# Designing a minibinder for a DnaA N-terminal domain protein

A tryptophan sits near the start of the target chain, right beside an arginine, offering a binder both a broad aromatic face and a hydrogen bond donor. It belongs to a DnaA N-terminal domain-containing protein from Gemmatimonadota, and the design facing it is a 63-residue minibinder with three helices. Nothing here is measured in an experiment: both the structures and the binding effects are computed predictions.

Target sequence: MTMIPTRWRTLVHDQLESAQRRAQQAERHLADDDGGRALQEAYPAVVAGATIRVWIESPPWQHVMTPEAMHRRVQENLPSLFAALAGMDVQQVLTSPWRTTDARKYVVEARGFIDATAELTAPWLAQK

Starting binder: MSRRLRRVLRRLARVFPRFPESGDFGEVLREITRVMSSDDDDDRRVERRLERIIRRIERYLAR

Predicted structure:
Amino acid sequence: MTMIPTRWRTLVHDQLESAQRRAQQAERHLADDDGGRALQEAYPAVVAGATIRVWIESPPWQHVMTPEAMHRRVQENLPSLFAALAGMDVQQVLTSPWRTTDARKYVVEARGFIDATAELTAPWLAQK
Amino acid sequence: MSRRLRRVLRRLARVFPRFPESGDFGEVLREITRVMSSDDDDDRRVERRLERIIRRIERYLAR
């Protein structure tokens, strides 16, 4: 059992809050029939969630990982559809045209992933 | 925690996840971790180091 440093609690809280706002923005872009922008919001939300999960699993004030291990751990925490993108040129994929119906699948997965991440994070953030 | 450090943390939280998965992703994440986990109690030093990381990310995103 370890106390969470205030600085770390603040960063994790802010990342989660930002990820939630990005998921809402992605849903708004779908409503505007803009699948490309929906994906451009959903991807960073998922990266934030995966990063939070890595930090909860291996609290960084206790553990040091190599850059390669950190990158691998984030990739391992990506949800299914987004994990499939990780082997590609992500910048090129995110700027390509996207049908709204295809983008919706990613946005739905991102929202569920962020909601689940928030549930995992809540008891961690409640520590004082 | 100073108001400036609080603002820097909020800014970092917004920009970091936009950093594309490149060979540098792990290096940037490790550097964030190192600065955030520093025993250095000086909020000014922490905010300057984080601002440097943010600028690195923003330069990449502007390319």

At the start, the binder's first helix runs past target Thr10, Asp14 and Pro44, its second meets target His71, Met70 and Trp8, and its third reaches target Arg7. Mutations always refer to the binder, and each mutant is built from, and compared with, the best design so far.

1. What does P17F do in the first helix? Binder Pro17 rests against target Pro44 and Ala48. Result: predicted binding is much weaker, and proline stays. The phenylalanine keeps those neighbors and adds target Gln15, Val47 and Thr51, but binder Arg18 loses target Pro44. Proline's compact shape or backbone restraint probably matters more here than extra contact.

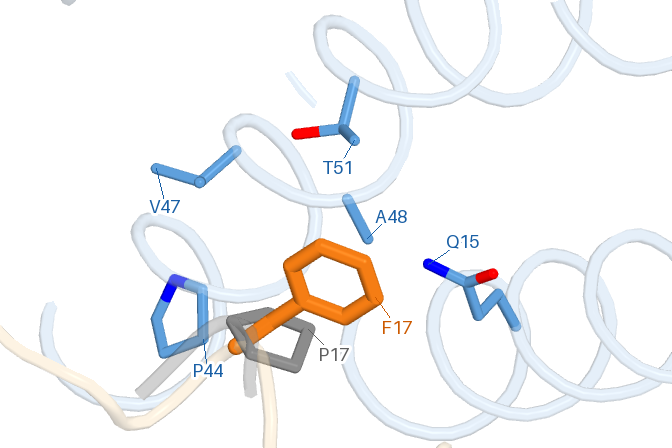
P17F beside target Gln15, Pro44, Val47, Ala48 and Thr51, with the old side chain gray, the new one orange and target residues blue. The close-ups each come from a single predicted structure, whose polar contacts are dashed; the description keeps to bonds found in a majority of the models.

2. How does R18M fare next door? Binder Arg18 touches target Pro44 and Arg22, which brings like charges close together. Result: predicted binding is about the same, so arginine remains. Methionine holds the same contacts without the charge, suggesting that the repulsion costs little.

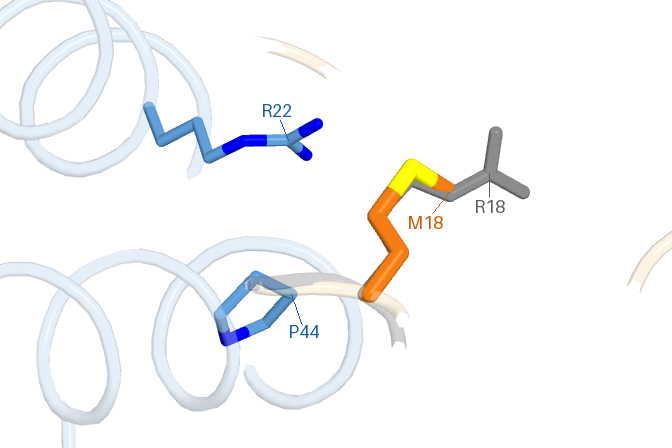
R18M with target Arg22 and Pro44.

3. What happens with V8A/L29P/M36L? Binder Val8 has no lasting target contact. In the second helix, Leu29 meets target Thr51, Trp55 and Met70, and Met36 meets target Arg7, Trp8 and Leu11. Result: the mutant is less likely to bind, by the model, and is dropped. Ala8 and Pro29 make no stable contact, Leu36 keeps target Trp8 and Leu11, and binder Phe25 loses its packing. Proline within a helix is the likeliest culprit, though it is not tested alone.

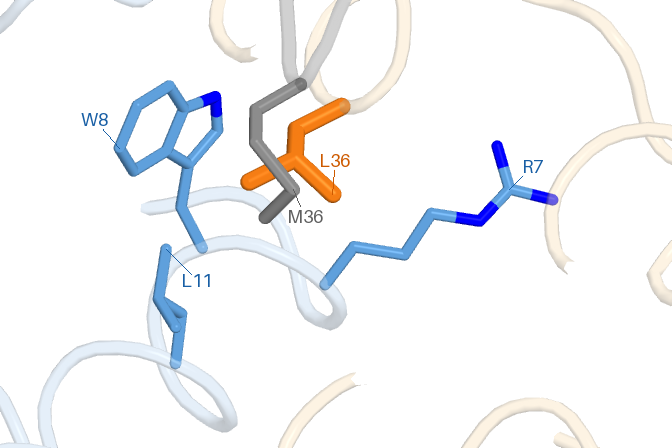
M36L among target Arg7, Trp8 and Leu11.

4. How does the interface take P17L/R30L/T33F? Binder Pro17 lies against target Pro44 and Ala48, Arg30 against target Pro67 and Met70, and Thr33 against target Trp8 and Pro60. Result: the combination is predicted to impair binding severely and is discarded. Leu17 trades target Pro44 for Ser18 and Arg22, Leu30 only grazes target Val64 and Met65, and Phe33 adds target Met70. Losing the proline may explain part of the drop, but the effects cannot be separated.

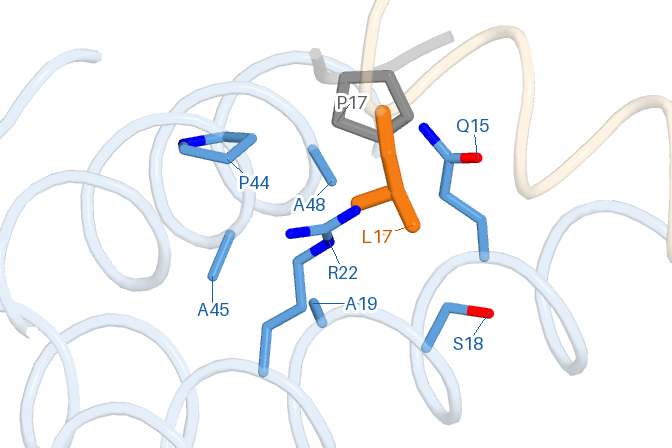
P17L near target Ser18, Arg22, Pro44 and Ala48.

5. What about L5R, early in the first helix? Binder Leu5 just brushes target Arg7. Result: predicted binding is weaker, and leucine is retained. The new arginine finds no stable partner, and binder Met1 loses target Thr6. A positive charge near target Arg7 may be unwelcome, although the contacts offer no clear explanation.

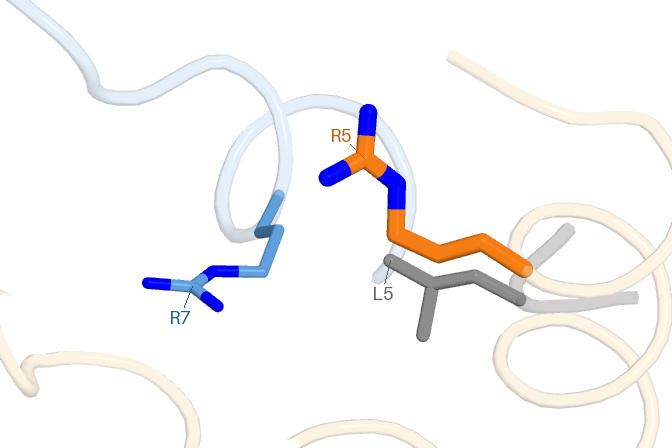
L5R beside target Arg7.

6. Where does L5E/P17G/L29F lead? Binder Leu5 skims target Arg7, Pro17 meets target Pro44 and Ala48, and Leu29 sits among target Thr51, Trp55 and Met70. Result: the model makes this mutant far less likely to bind, and it is set aside. The binder shifts on the target. Glu5 forms a salt bridge with target Arg7, but Gly17 hardly reaches target Val47, and Phe29 moves to target Met65 and Pro67. The new bridge apparently cannot make up for the disturbed packing.

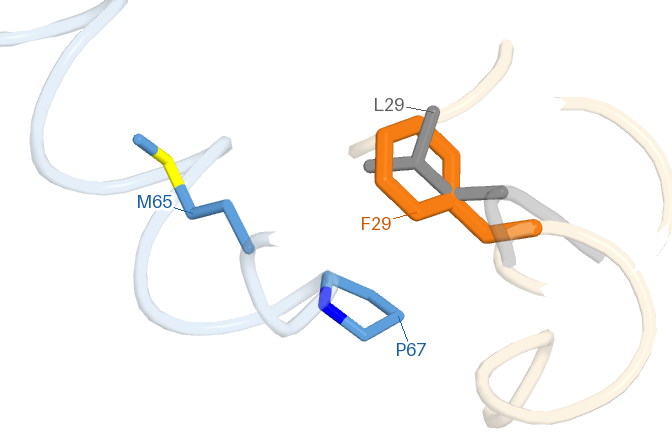
L29F with target Met65 and Pro67, the old binder superimposed on the new pose.

7. What does S37N change at the end of the second helix? Binder Ser37 hydrogen bonds to target Trp8 and to the backbone of target Pro60. Result: predicted binding is stronger, and this becomes the best design so far. Asparagine keeps those bonds, while binder Thr33 gains target Val64 and binder Ser38 gains a backbone hydrogen bond with target Arg7. Other contacts lapse, so the cause is uncertain, but the longer amide may span the gap more comfortably.

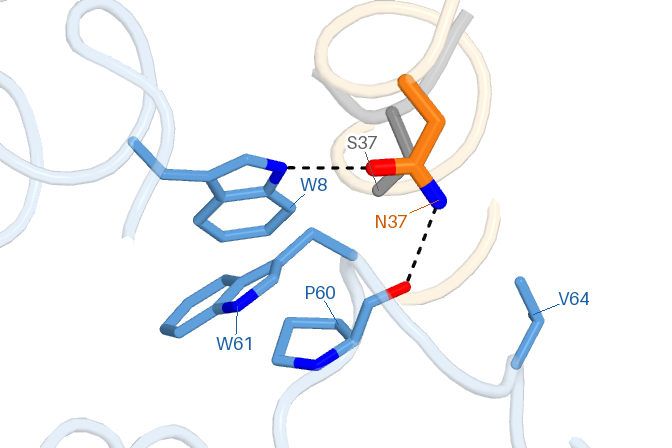
S37N among target Trp8, Pro60, Trp61 and Val64.

8. With Asn37 in place, what comes of R10L/L12V/F16E? In the first helix, binder Arg10 has a backbone hydrogen bond with target Asp14, Leu12 touches target Leu11, and Phe16 touches target Thr51. Result: predicted binding falls sharply, and none of the mutations is kept. Leu10 and Val12 still reach the same target residues, whereas Glu16 has no lasting contact. Exchanging an aromatic ring for a charge near a largely nonpolar surface is a plausible cause, though not an isolated one.

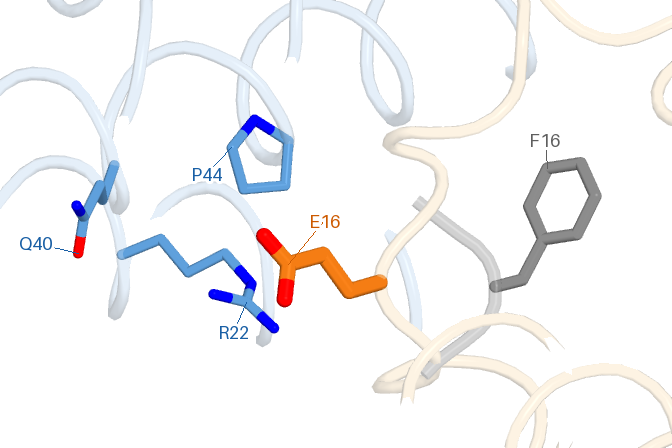
F16E with target Arg22, Gln40 and Pro44, the old binder overlaid on the new pose.

9. Does R6Q make a difference? Binder Arg6 lies along target Thr10 and forms a salt bridge with target Asp14. Result: the mutant is about as likely to bind, by the model, and arginine stays. Glutamine only grazes target Asp14, while binder Arg10 settles against that residue. The salt bridge seems dispensable, perhaps because water competes for these charges.

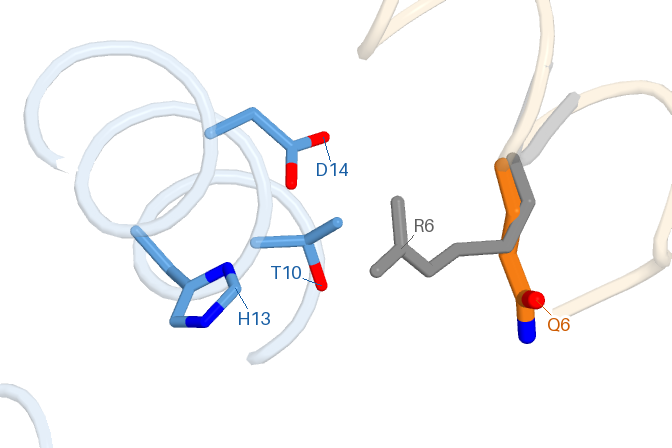
R6Q near target Thr10, His13 and Asp14.

10. What does the added hydroxyl of A13S do? Binder Ala13 sits against target Asp14 and Gln15. Result: predicted binding is essentially unchanged, so alanine remains. Serine keeps those neighbors and hydrogen bonds to target Gln15, while binder Arg10 and Leu12 lose their target contacts. The gain and losses may simply cancel.

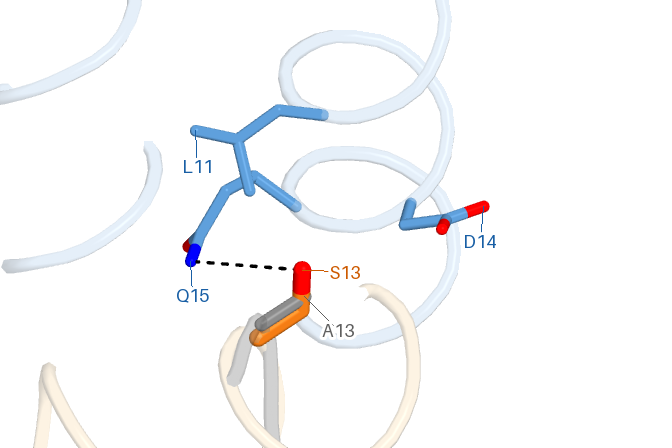
A13S with target Leu11, Asp14 and Gln15.

11. How does L9I/P20F/F25Y compare? Binder Leu9 touches target Thr10, Pro20 ends the first helix without a stable contact, and Phe25 meets target Val47, His71 and Val74. Result: the mutations are predicted to improve binding, and all join Asn37 in the best design so far. Phe20 nestles among target Tyr43, Val47, His71, Val74, Gln75 and Leu78. Tyr25 hydrogen bonds to target Thr51 while keeping His71 and Val74, and Ile9 adds target Leu11. Filling a mostly hydrophobic pocket with Phe20 is an attractive explanation, but the credit belongs to the set.

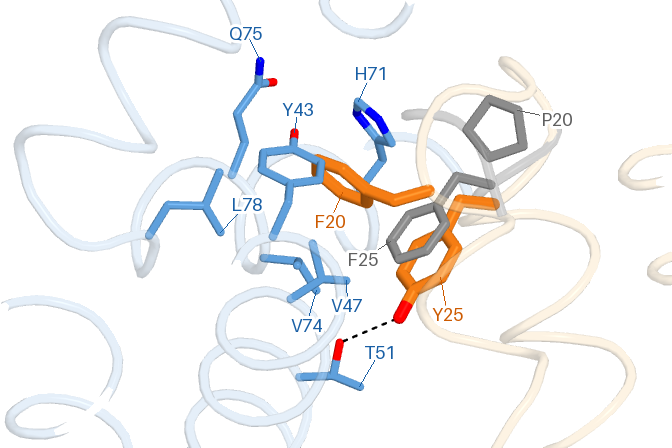
P20F and F25Y among target Tyr43, Val47, Thr51, His71, Val74, Gln75 and Leu78.

12. What follows from E21A in the adjoining loop? Binder Glu21 hydrogen bonds to target Tyr43 and also touches target Val90. Result: there is little change in predicted binding, and glutamate is retained. Alanine gives up these contacts, while binder Phe16 picks up target Gln15, Thr51 and Trp55. Either the glutamate contributes little or the new packing compensates.

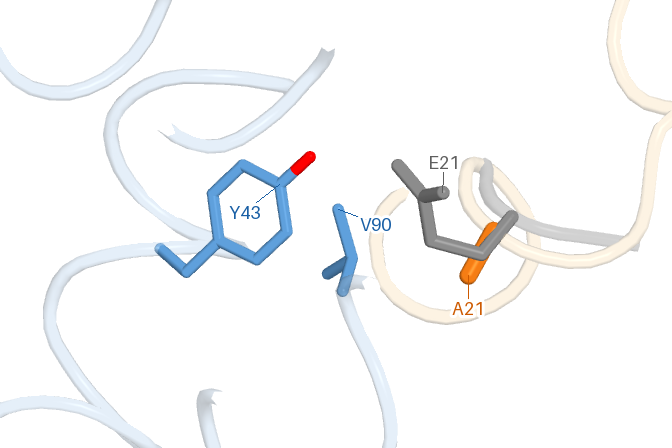
E21A beside target Tyr43 and Val90.

13. What does M36L do on its own? Binder Met36 rests among target Arg7, Trp8 and Leu11. Result: predicted binding holds level, and methionine stays. Leucine reaches the same residues, so a similar hydrophobic side chain appears sufficient. This also points away from M36L as the problem in mutant 3, although the surrounding design has since changed.

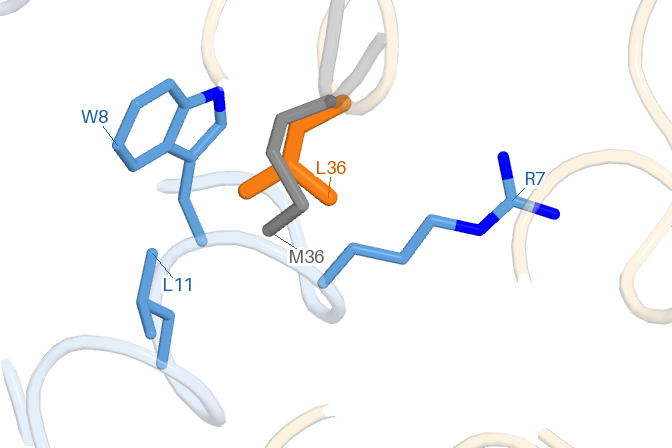
M36L against target Arg7, Trp8 and Leu11.

14. And M36D at the same position? Binder Met36 contacts both the charged target Arg7 and the nonpolar target Trp8 and Leu11. Result: aspartate is predicted to impair binding greatly and is rejected. It makes a backbone hydrogen bond with target Arg7 but loses the packing, and binder Asn37 loses its bond to target Trp8. Despite the nearby positive charge, this spot seems to need a nonpolar surface that a short carboxylate cannot supply.

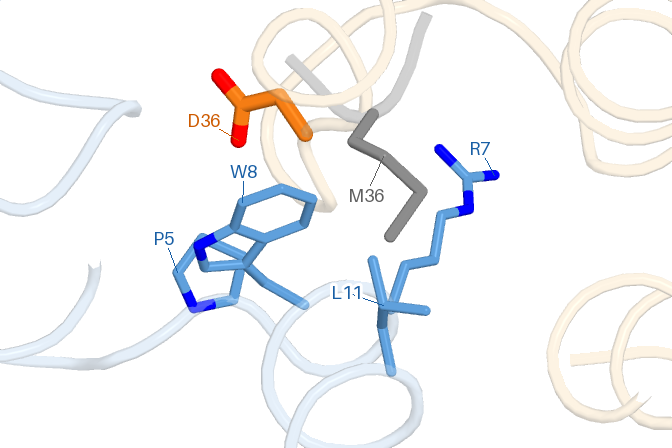
M36D with target Pro5, Arg7, Trp8 and Leu11.

15. What is the effect of P17F/D41K/R63T? Binder Pro17 now touches target Pro44, Val47 and Ala48, loop residue Asp41 has a backbone hydrogen bond with target Arg7, and terminal Arg63 has no regular partner. Result: the mutant is less likely to bind, by the model, and is not kept. Phe17 adds target Gln15 and Ser18, Lys41 and Thr63 make no lasting contact, and binder Asp43 loses its salt bridge to target Arg7. Both the missing proline and the charge reversal could contribute.

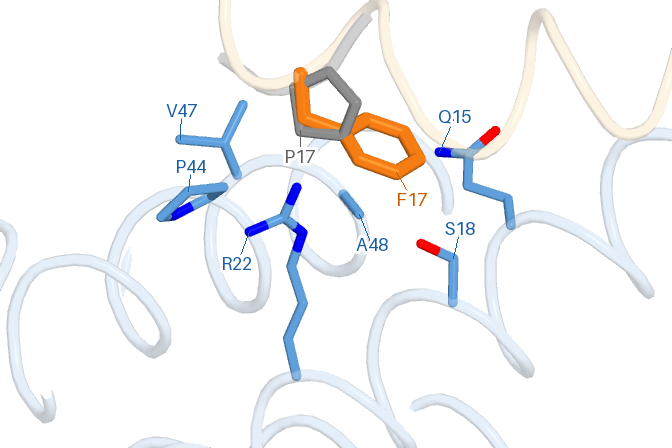
P17F among target Gln15, Ser18, Pro44, Val47 and Ala48.

16. How does the third helix respond to V46F? Binder Val46 leans on target Arg7. Result: predicted binding is much as before, so valine remains. Phenylalanine touches the same arginine, with contacts gained and lost elsewhere. The extra bulk appears to be tolerated without finding more target surface.

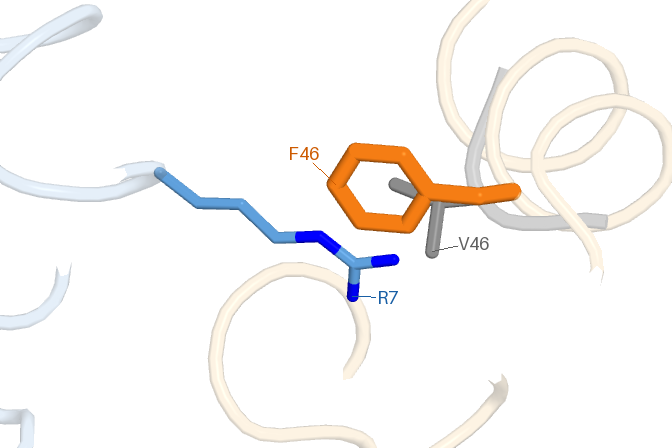
V46F next to target Arg7.

17. What does F16H/P17L/E27R bring? Binder Phe16 currently has no stable contact, Pro17 meets target Pro44, Val47 and Ala48, and Glu27 meets target Pro67. Result: predicted binding is weaker, and the mutant is dropped. His16 hydrogen bonds to target Gln15 and Arg27 keeps target Pro67, but Leu17 only skims target Arg22 and Pro44. The lost fit at position 17 is again a reasonable suspect, though the other mutations may share the blame.

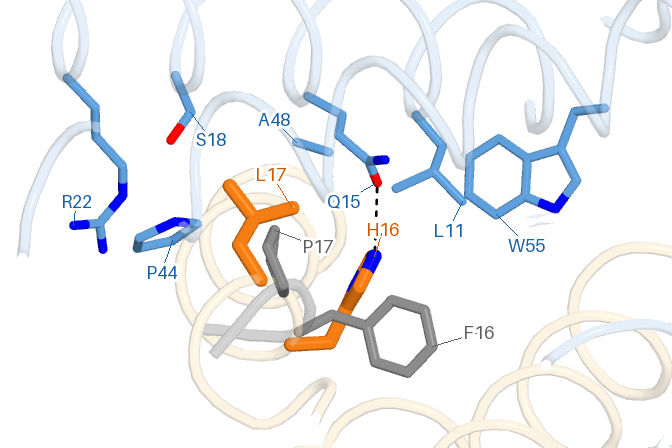
P17L and F16H near target Gln15, Arg22, Pro44, Ala48 and Trp55.

18. How does A13K/F20I/E27Y turn out? Binder Ala13 touches target Asp14 and Gln15, Phe20 occupies the pocket between target Tyr43 and Leu78, and Glu27 touches target Pro67. Result: the model rates this mutant much less likely to bind, and it is discarded. Lys13 hydrogen bonds to target Ser18 and Tyr27 to target Glu68, while Ile20 has only target Val47 and a backbone hydrogen bond with His71. Several first-helix contacts also vanish. The new polar bonds probably cannot offset a half-empty pocket and possible crowding at position 13.

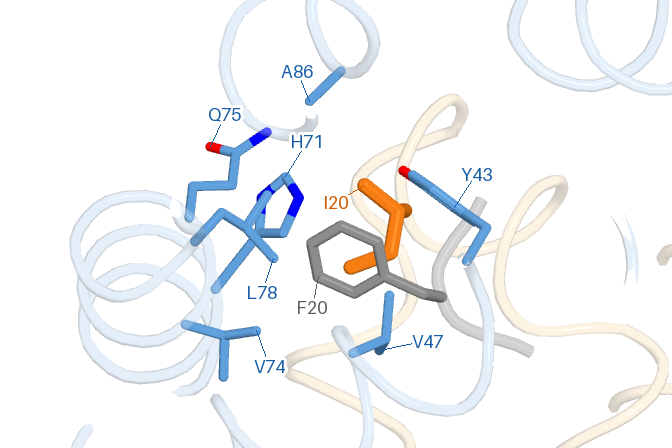
F20I among target Tyr43, Val47, His71, Val74, Gln75 and Leu78.

The best design overall is mutant 11, which carries L9I/P20F/F25Y/S37N. Its predicted binding is far stronger than that of the starting design, and its interface is modelled with confidence.

Final binder: MSRRLRRVIRRLARVFPRFFESGDYGEVLREITRVMNSDDDDDRRVERRLERIIRRIERYLAR

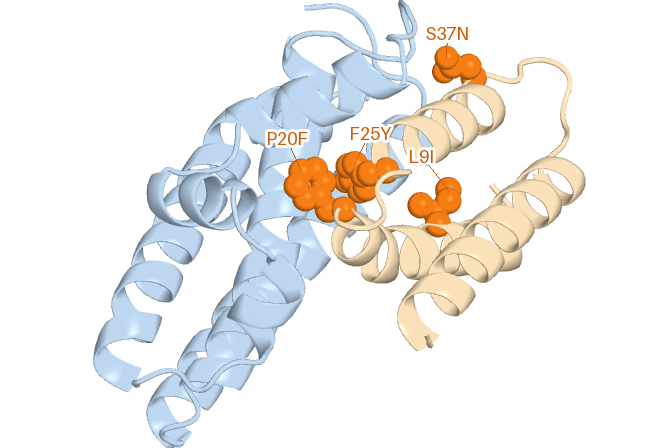
The whole final complex, with the target pale blue, the binder pale orange and side chains that differ from the start as orange spheres.

So what does this target want? The predictions favor a compact proline at binder position 17, against target Pro44, Val47 and Ala48. They also favor phenylalanine at 20 in the pocket between target Tyr43 and Leu78, tyrosine at 25 bonded to target Thr51, and isoleucine at 9 by target Thr10 and Leu11, though these are supported only as a group. Around target Trp8, they prefer methionine or leucine at 36 and a hydrogen-bonding asparagine at 37. Binder Leu29, against target Trp55 and Met70, and binder Phe16 look worth keeping, on the less direct evidence of combined mutations.

Binder positions 6, 13, 18, 21 and 46 accept the single substitutions tried with little predicted effect, so an extra hydrogen bond or salt bridge is not in itself a sign of progress. The predictions argue against replacing Pro17, putting aspartate at 36 or arginine at 5 and, more tentatively, against shrinking Phe20 or placing a proline within the second helix.